The starting design was a 125-residue nanobody modelled against the bacterial Toluene 4-monooxygenase protein C, with its CDR3 loop lying alongside a target strand. All structures and binding effects described here were computed rather than measured. Residues are numbered sequentially along each chain, not by an antibody scheme.

Target sequence: MHEVTMNFQKVSTLDELWEGDMAEVEVDGHVIVLVRPEGGAPRAFQGICPHQDIPLAEGKFDGRVLMCRAHQWTFDANTGKGINPGGCRLAEYAVKVDGDDILIAVEGVEPLFANC

Starting nanobody: EVQLVESGGGVVQPGGSLRLSCAASGFTSSIGSMYWYRQAAGIERELIASILSRGSTDYVDSVKGRFTISRDNSENTMYLQMNSLRAEDTGLYYCAKQRITVRFASGRERVSLYWGQGTLVTVSS

Structure prediction before any mutation:
């Protein structure tokens, strides 16, 4: 039986990342898009679009929908699931909020790519 | 926890060679971007070589053509091959590994690194 130790590392704070904002985060070589949905807790997803090698943080985020700038693929930031195309999803990293601190653990997560 | 352990430092004559190693442990992903810094007495620590996650390398001008950075991902180890050593290369050599980078829409950026303890290289007759 393998143990997976989650090493949560502080990347930001709730004071720095407002509702409706996003940031590009790299933690130990993992490229991550950190979002704060309106009315929701911060979420961390793979930072590279599953379609092409395009950083998602260069796209748009309206507080609910994350859109890649290249071919305008869209994802629901509350679930990581594709909206258009609907069959895709983003890999998600564990996020913890401790007081004002936003922490991410990257263990065991690999970005998803391929035909959705 | 991430740990970086340098080795391979020592005393060598001008024109000689040394190979430094940096063994990285305590992470669950690939080894990622890594760096060599050096610090001579009375001088700030300077970046001298880098190897990025995707394998591209860069060097400060004073070591180009003499030093080669490389990485063995299967052993989680970075190397610095130092040839044609000069007295001015004397110093404490540190390995560093990318830890966290955050870039906000404003363009503001924060970067942090993991550091090793250093290994001493002395170039003298």
């Amino acid at each position: 039986m393998h143990e997976v130790t989650m090493n949560f590392q502080k990347v930001s704070t709730l004071d720095e990342l407002w509702e409706g904002d996003m940031a590009e985060v790299e933690v130990d070589g993992h490229v991550i898009v950190l979002v704060r949905p309106e009315g929701g807790a911060p979420r961390a997803f793979q930072g590279i679009c599953p379609h092409q090698d395009i950083p998602l943080a260069e796209g748009k985020f309206d507080g609910r929908v994350l859109m890649c700038r290249a071919h305008q693929w869209t994802f629901d930031a509350n679930t990581g699931k594709g909206i258009n195309p609907g069959g895709c999803r983003l890999a998600e990293y564990a996020v913890k909020v401790d007081g004002d601190d936003i922490l991410i653990a990257v263990e065991g997560v690999e970005p998803l790519f391929a035909n959705c | 926890e991430v740990q970086l352990v340098e080795s391979g430092g020592g005393v060598v004559q001008p024109g000689g060679s040394l190979r430094l190693s940096c063994a990285a442990s305590g992470f669950t992903s690939s080894i990622g971007s890594m760096y060599w810094y050096r610090q001579a007495a009375g001088i700030e620590r300077e970046l001298i070589a880098s190897i990025l996650s995707r394998g591209s390398t860069d060097y400060v001008d004073s070591v180009k053509g003499r030093f080669t950075i490389s990485r063995d991902n299967s052993e989680n180890t970075m190397y610095l091959q130092m040839n044609s050593l000069r007295a001015e290369d004397t110093g404490l050599y540190y390995c560093a590994k990318q830890r966290i980078t955050v870039r906000f829409a404003s363009g503001r950026e924060r970067v942090s690194l993991y550091w090793g303890q250093g290994t001493l290289v002395t170039v003298s007759s």

The binder's Arg99, Thr101 and Arg103 paired backbone to backbone with target Asp28, Glu26 and Glu24, respectively. The alternating side chains, Ile100, Val102 and Phe104, covered a target patch that included Val11, Ala23, Val25 and Val27. Around this core, binder Ser29 and Gln98 hydrogen-bonded to the target backbone, while Arg108 and Arg110 formed salt bridges with target Glu16.

Variant I100E/R103Y was predicted to bind far worse than the starting design, which remained the current lead. Ile100 had rested against target Gln9, Val11 and Val27, and Arg103 had formed a salt bridge with target Glu24. The variant could not be placed reliably, so a charge on the nonpolar patch and the loss of the ion pair were both only possible causes.

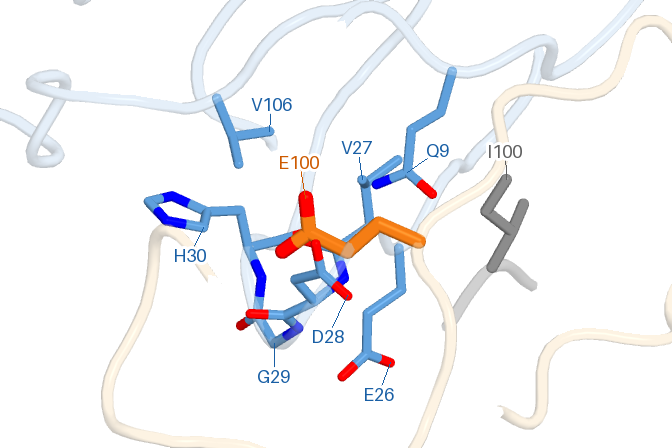
I100E laid onto the earlier pose near target Gln9, Val27 and Asp28, with the old side chain gray, the new one orange and target residues blue. In every panel, a dashed line is a polar contact in that particular model; a bond that most other predictions lack is treated as absent in the text.

Relative to the current lead, V102R greatly weakened the modelled association and was discarded. Val102 had nestled against target Val11 and Val25, and no dependable pose emerged with arginine. A long, charged side chain probably suited this nonpolar site poorly.

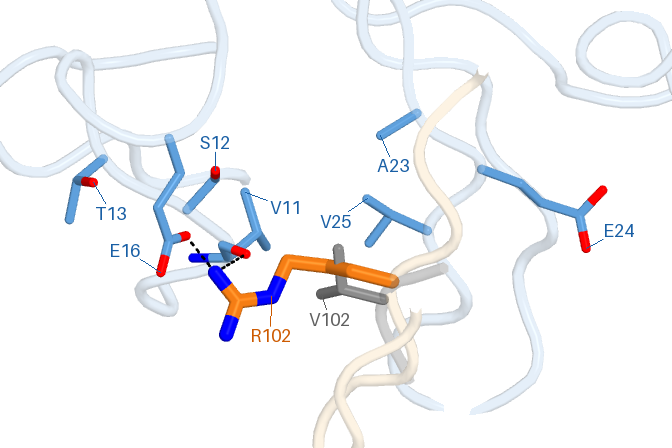
V102R beside target Val11, Ala23 and Val25.

With R103L/Y114N, predicted engagement was sharply reduced, and the lead stood. The changes removed the side chains that had paired with target Glu24 and hydrogen-bonded to target Gln9, respectively. The resulting pose was uncertain, and neither loss could be singled out.

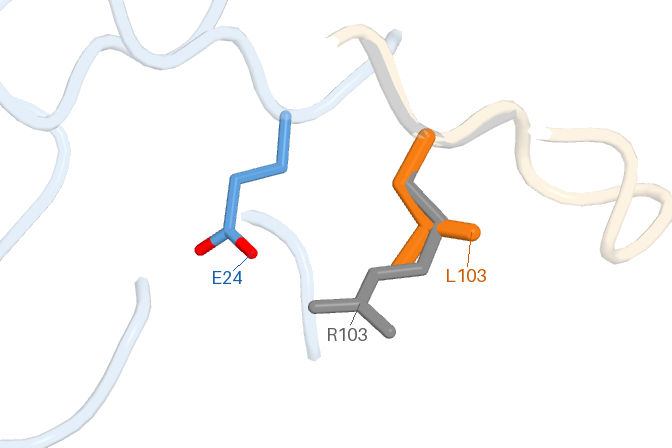
R103L beside target Glu24.

Q98I/R99P appeared to diminish computed affinity severely and was also dropped. Gln98 had hydrogen-bonded to the backbone of target Glu26 and Gly29, and Arg99 to target Gln9 and the Asp28 backbone. Proline lacks an amide hydrogen and may have disrupted the strand pairing, although no trustworthy structure was available to confirm this.

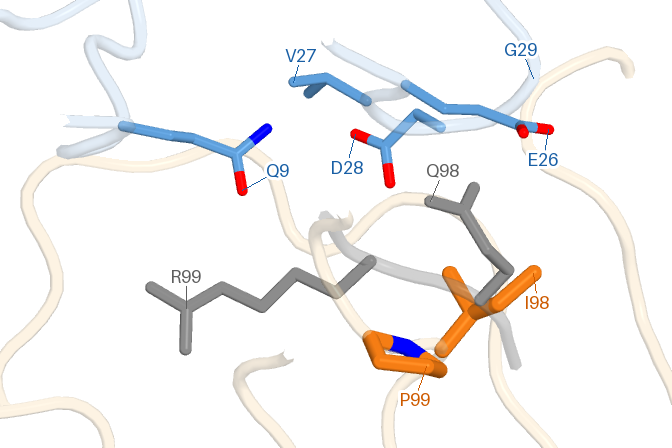
Q98I/R99P near target Gln9 and Glu26 through Gly29.

Variant G32A was classed as affinity-enhancing in the prediction and became the current lead. Gly32, in CDR1, had made no persistent contact, whereas alanine packed against target Asp28. The added methyl group plausibly filled a small gap, and it may also have restrained the loop.

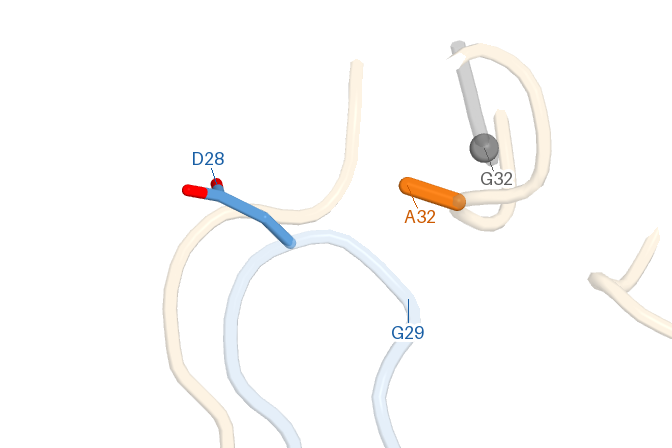
G32A beside target Asp28 and Gly29.

A32T made little difference to predicted complex formation, so alanine was retained. Threonine leaned on target Asp28 just as alanine had, suggesting that the site accepted a slightly larger group without profiting from it.

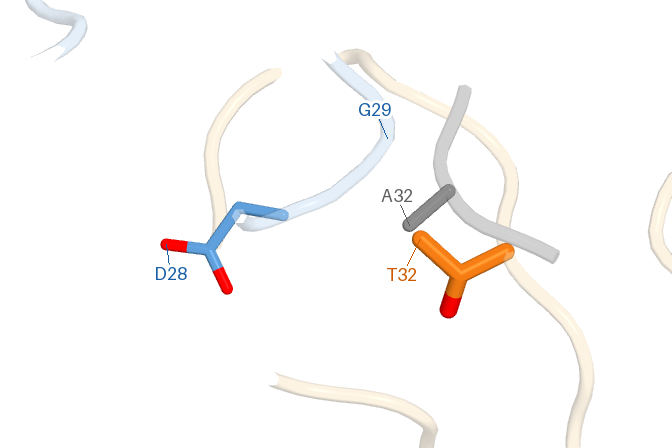
A32T beside target Asp28 and Gly29.

T101H/R103H/F104K was a heavy loss for predicted binding and was not kept. It altered the residues paired with target Glu26 and Glu24, gave up the arginine's salt bridge, and put lysine in place of the ring lying on target Glu16 and Ala23. With no credible pose, the blame could not be apportioned.

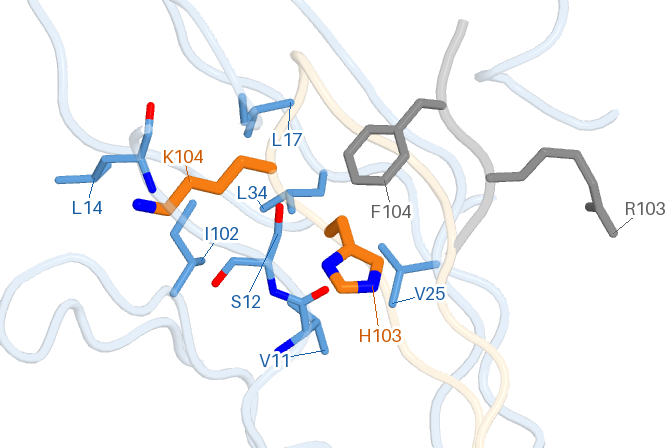
R103H/F104K laid onto the earlier pose, with target Val11, Leu17 and Val25 among the residues drawn.

R54Y/Q98L scarcely altered the modelled association, leaving the lead unchanged. In the lead, Arg54 of CDR2 formed a salt bridge with target Asp53, but tyrosine found no lasting partner. Leu98 gave up the glutamine's hydrogen bonds to the target backbone and only grazed Glu26 and Asp28. These polar contacts therefore seemed dispensable, unless the two changes offset each other.

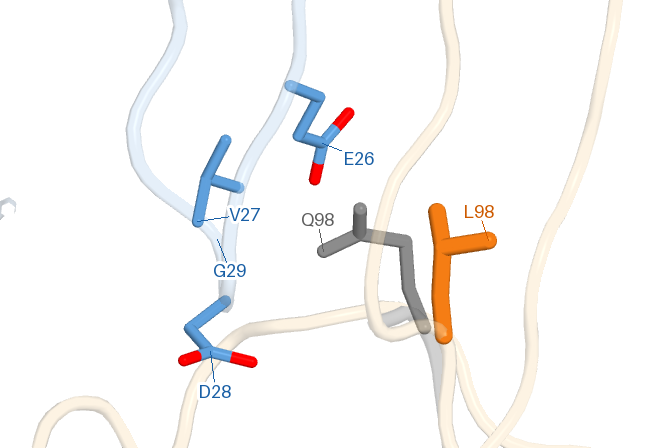
Q98L alongside target Glu26 through Gly29.

Predicted engagement fell with T101E, which was rejected. The backbone bond to target Glu26 survived, but the new carboxylate lay close to that residue's own negative charge, making repulsion a likely cause. Binder Ala32 also lost its packing against target Asp28.

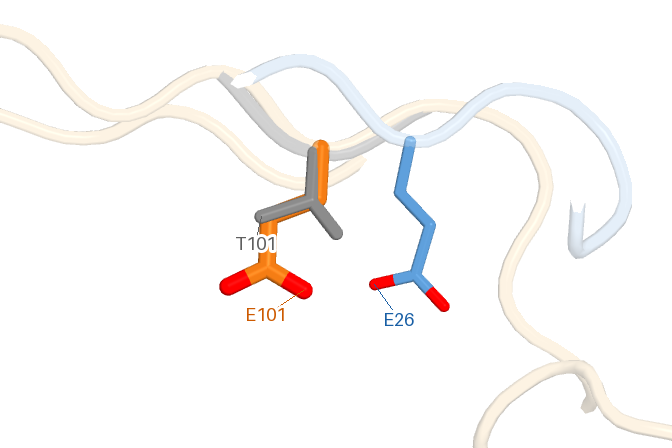
T101E beside target Glu26.

S53T/T101V/Y114F seemed to lower computed affinity and was set aside. Thr53 remained at the margin of the interface, and Val101 preserved the backbone pairing. Phe114 could not make the hydrogen bond that Tyr114 formed with target Asp28 in the lead, and binder Gln98 lost its bond to target Gly29. New polar contacts, from binder Thr28 to target Asp28 and from binder Gln98 and Arg103 to target Glu26, apparently did not compensate. Either missing hydroxyl, at 101 or 114, may have mattered.

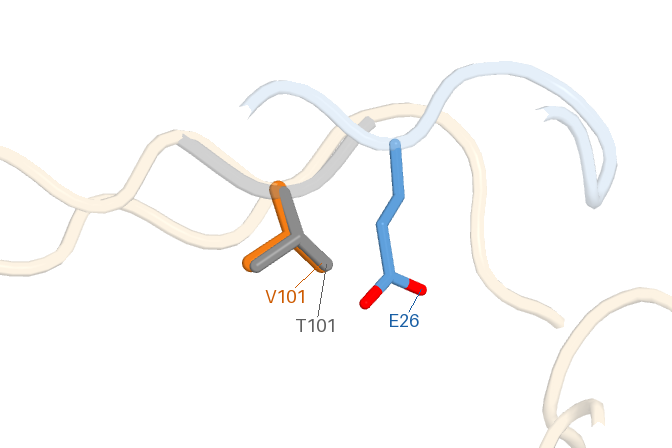
T101V beside target Glu26.

Variant A32P/T101L/R108G was predicted to be affinity-lowering and went no further. Pro32 traded the packing on target Asp28 for a glancing contact with Gly29, and Gly108 lost what had become a faint contact with target Glu16. Leu101 kept its backbone bond to target Glu26 and even packed against that residue. The lost CDR1 packing was a plausible cause, though it was not isolated.

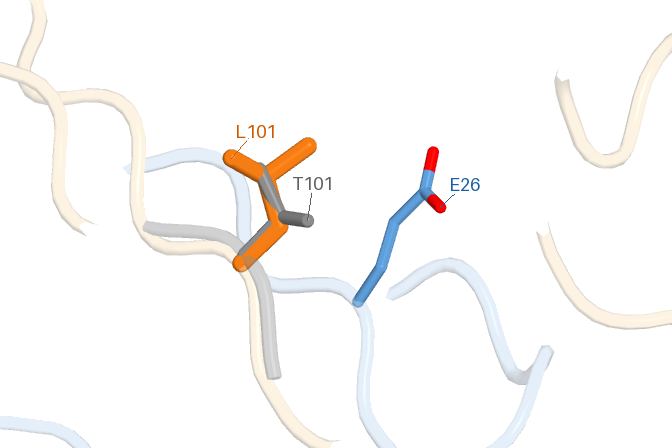
T101L beside target Glu26.

T28H/A32K/V102W brought a large loss in modelled complex formation, and the lead was kept. Thr28 had only skimmed target Glu107, but Ala32 and Val102 had sat against target Asp28 and the Val11 and Val25 pair, respectively. Lysine and tryptophan may have been too large for those sites, although the pose was too uncertain to show it.

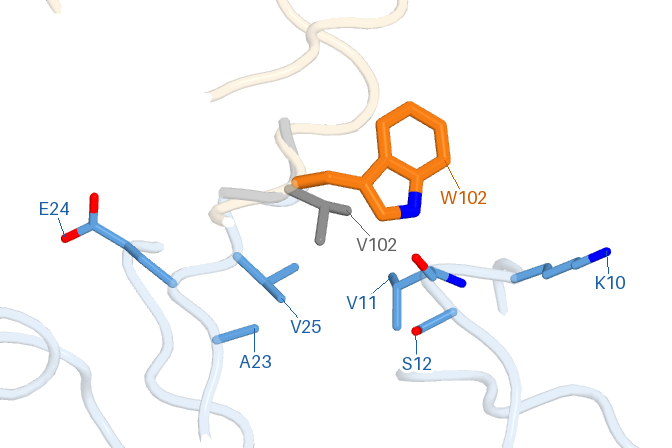
V102W laid onto the earlier pose near target Val11, Ala23 and Val25.

R110W was roughly neutral for predicted binding and was not adopted. Arg110 had hydrogen-bonded to the backbone of target Val11 and formed a salt bridge with Glu16, whereas tryptophan merely brushed target Lys10 and Val11. The arginine's contacts were apparently not essential.

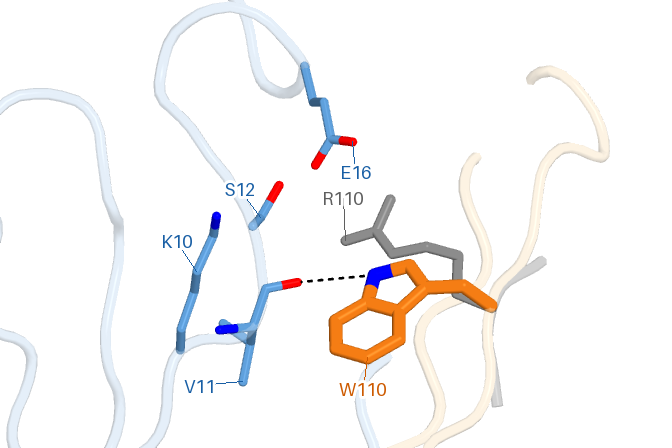
R110W near target Lys10, Val11, Ser12 and Glu16.

S30G/R110Y strengthened the predicted association and became the current lead. Ser30 had had no consistent partner, while Gly30 lightly touched target Asp28, Gly29 and His30, and the neighbouring binder Ser29 gained a hydrogen bond to target Glu110. The binder's Tyr110 lost the arginine's contacts without replacing them. Glycine may have let CDR1 settle closer, but it was never tested alone.

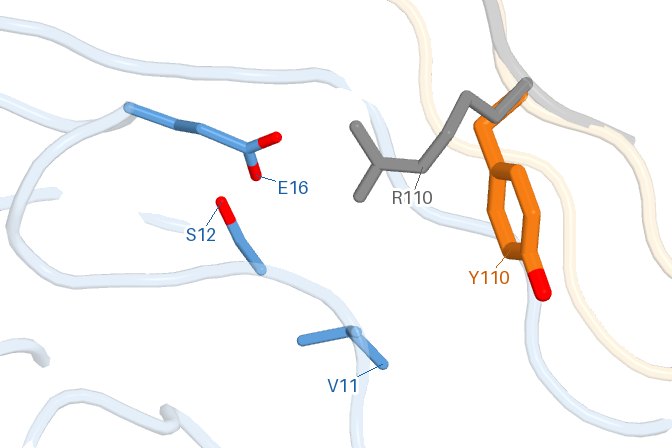
R110Y near target Val11, Ser12 and Glu16.

With A105R, computed engagement was comparable to that of the current lead, which stayed in place. Ala105 had hardly reached target Met22. Arginine packed against it, hydrogen-bonded to the backbone of target Gly20 and formed a salt bridge with Asp21. Binder Thr28 and Gly30 also gained contacts with target Val106 and His30, respectively. The contacts did not explain why no benefit followed.

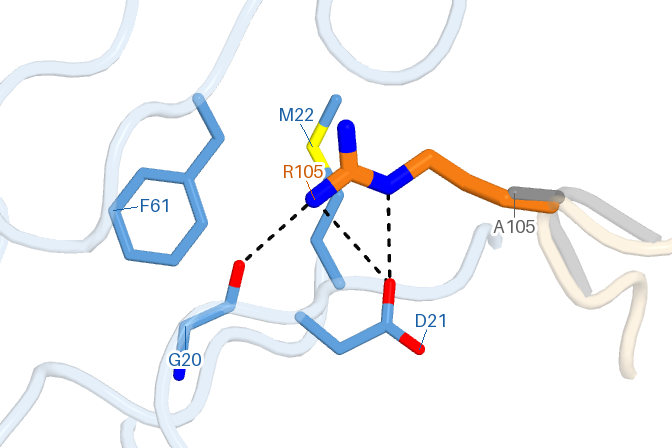
A105R near target Gly20, Asp21, Met22 and Phe61.

A32N/Q98A/S106R appeared to diminish predicted affinity greatly and was discarded. Asn32 packed against target Asp28, Arg106 gained a salt bridge with target Asp21, and binder Phe104 reached target Leu17. However, Ala98 lost the glutamine's hydrogen bonds and its packing on target Glu26, and binder Ser29 released target Glu110. Since leucine had been tolerated at 98 without those bonds, the cost may have come from lost bulk there or from the accompanying changes.

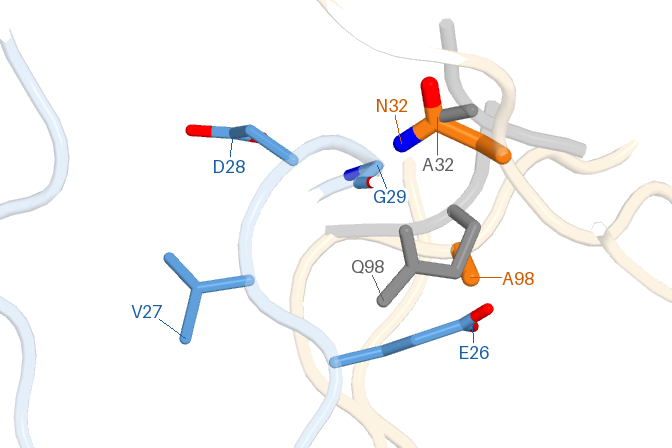
Q98A/A32N alongside target Glu26 through Gly29.

Variant Q98L/A105R/Y110R was computed to be affinity-enhancing and took over as the lead. Arg105 again engaged target Gly20, Asp21 and Met22, and the restored Arg110 recovered its bonds to target Val11 and Glu16. Leu98 made only slight contact with target Glu26 and Asp28, while binder Ile100 regained packing on target Val27. As A105R alone had been neutral, the gain presumably depended on one or both of the other changes.

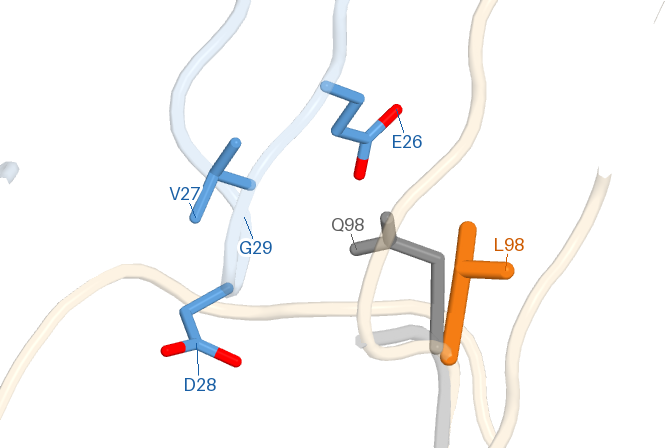
Q98L shown with target Glu26, Val27, Asp28 and Gly29.

That variant was the best design overall and differed from the start by S30G/G32A/Q98L/A105R. It was predicted to bind far better than the starting nanobody, although confidence in its modelled interface was only moderate.

Final nanobody: EVQLVESGGGVVQPGGSLRLSCAASGFTSGIASMYWYRQAAGIERELIASILSRGSTDYVDSVKGRFTISRDNSENTMYLQMNSLRAEDTGLYYCAKLRITVRFRSGRERVSLYWGQGTLVTVSS

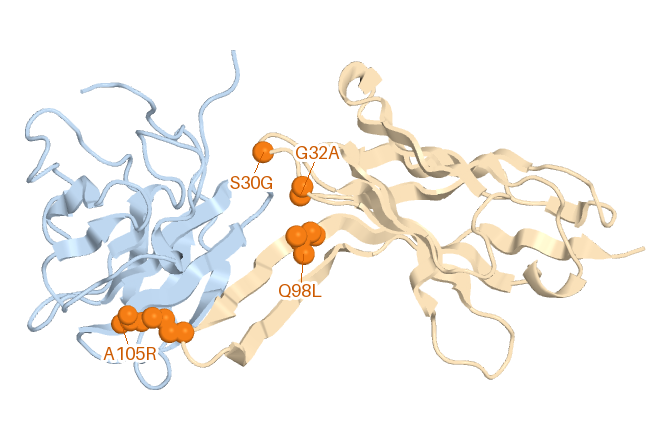
The whole final complex, with the target pale blue, the binder pale orange and the side chains that differ from the start as orange spheres.

Taken together, the predictions favoured a binder whose CDR3 paired through positions 99, 101 and 103 with the target backbone from Glu24 to Asp28. The better designs kept nonpolar Ile100, Val102 and Phe104 against the adjoining surface, with the most direct evidence at 102. They also kept threonine at 101, arginine at 103 opposite target Glu24, and tyrosine at 114. In CDR1, small residues were favoured: alanine or threonine at 32 beside target Asp28, and possibly glycine at 30. Position 98 accepted glutamine or leucine. Arginines at 105 and 110 complemented target Asp21 and Glu16 in the best design, although neither was decisive alone.

The predictions disfavoured arginine at 102, on the target's valine patch, and a negative charge at 101, next to target Glu26. Less certainly, because these changes came in combinations, they also argued against a charge at 100 or 104, proline at 32 or 99, lysine or asparagine at 32, alanine at 98, tryptophan at 102, and replacement of Arg103 or Tyr114.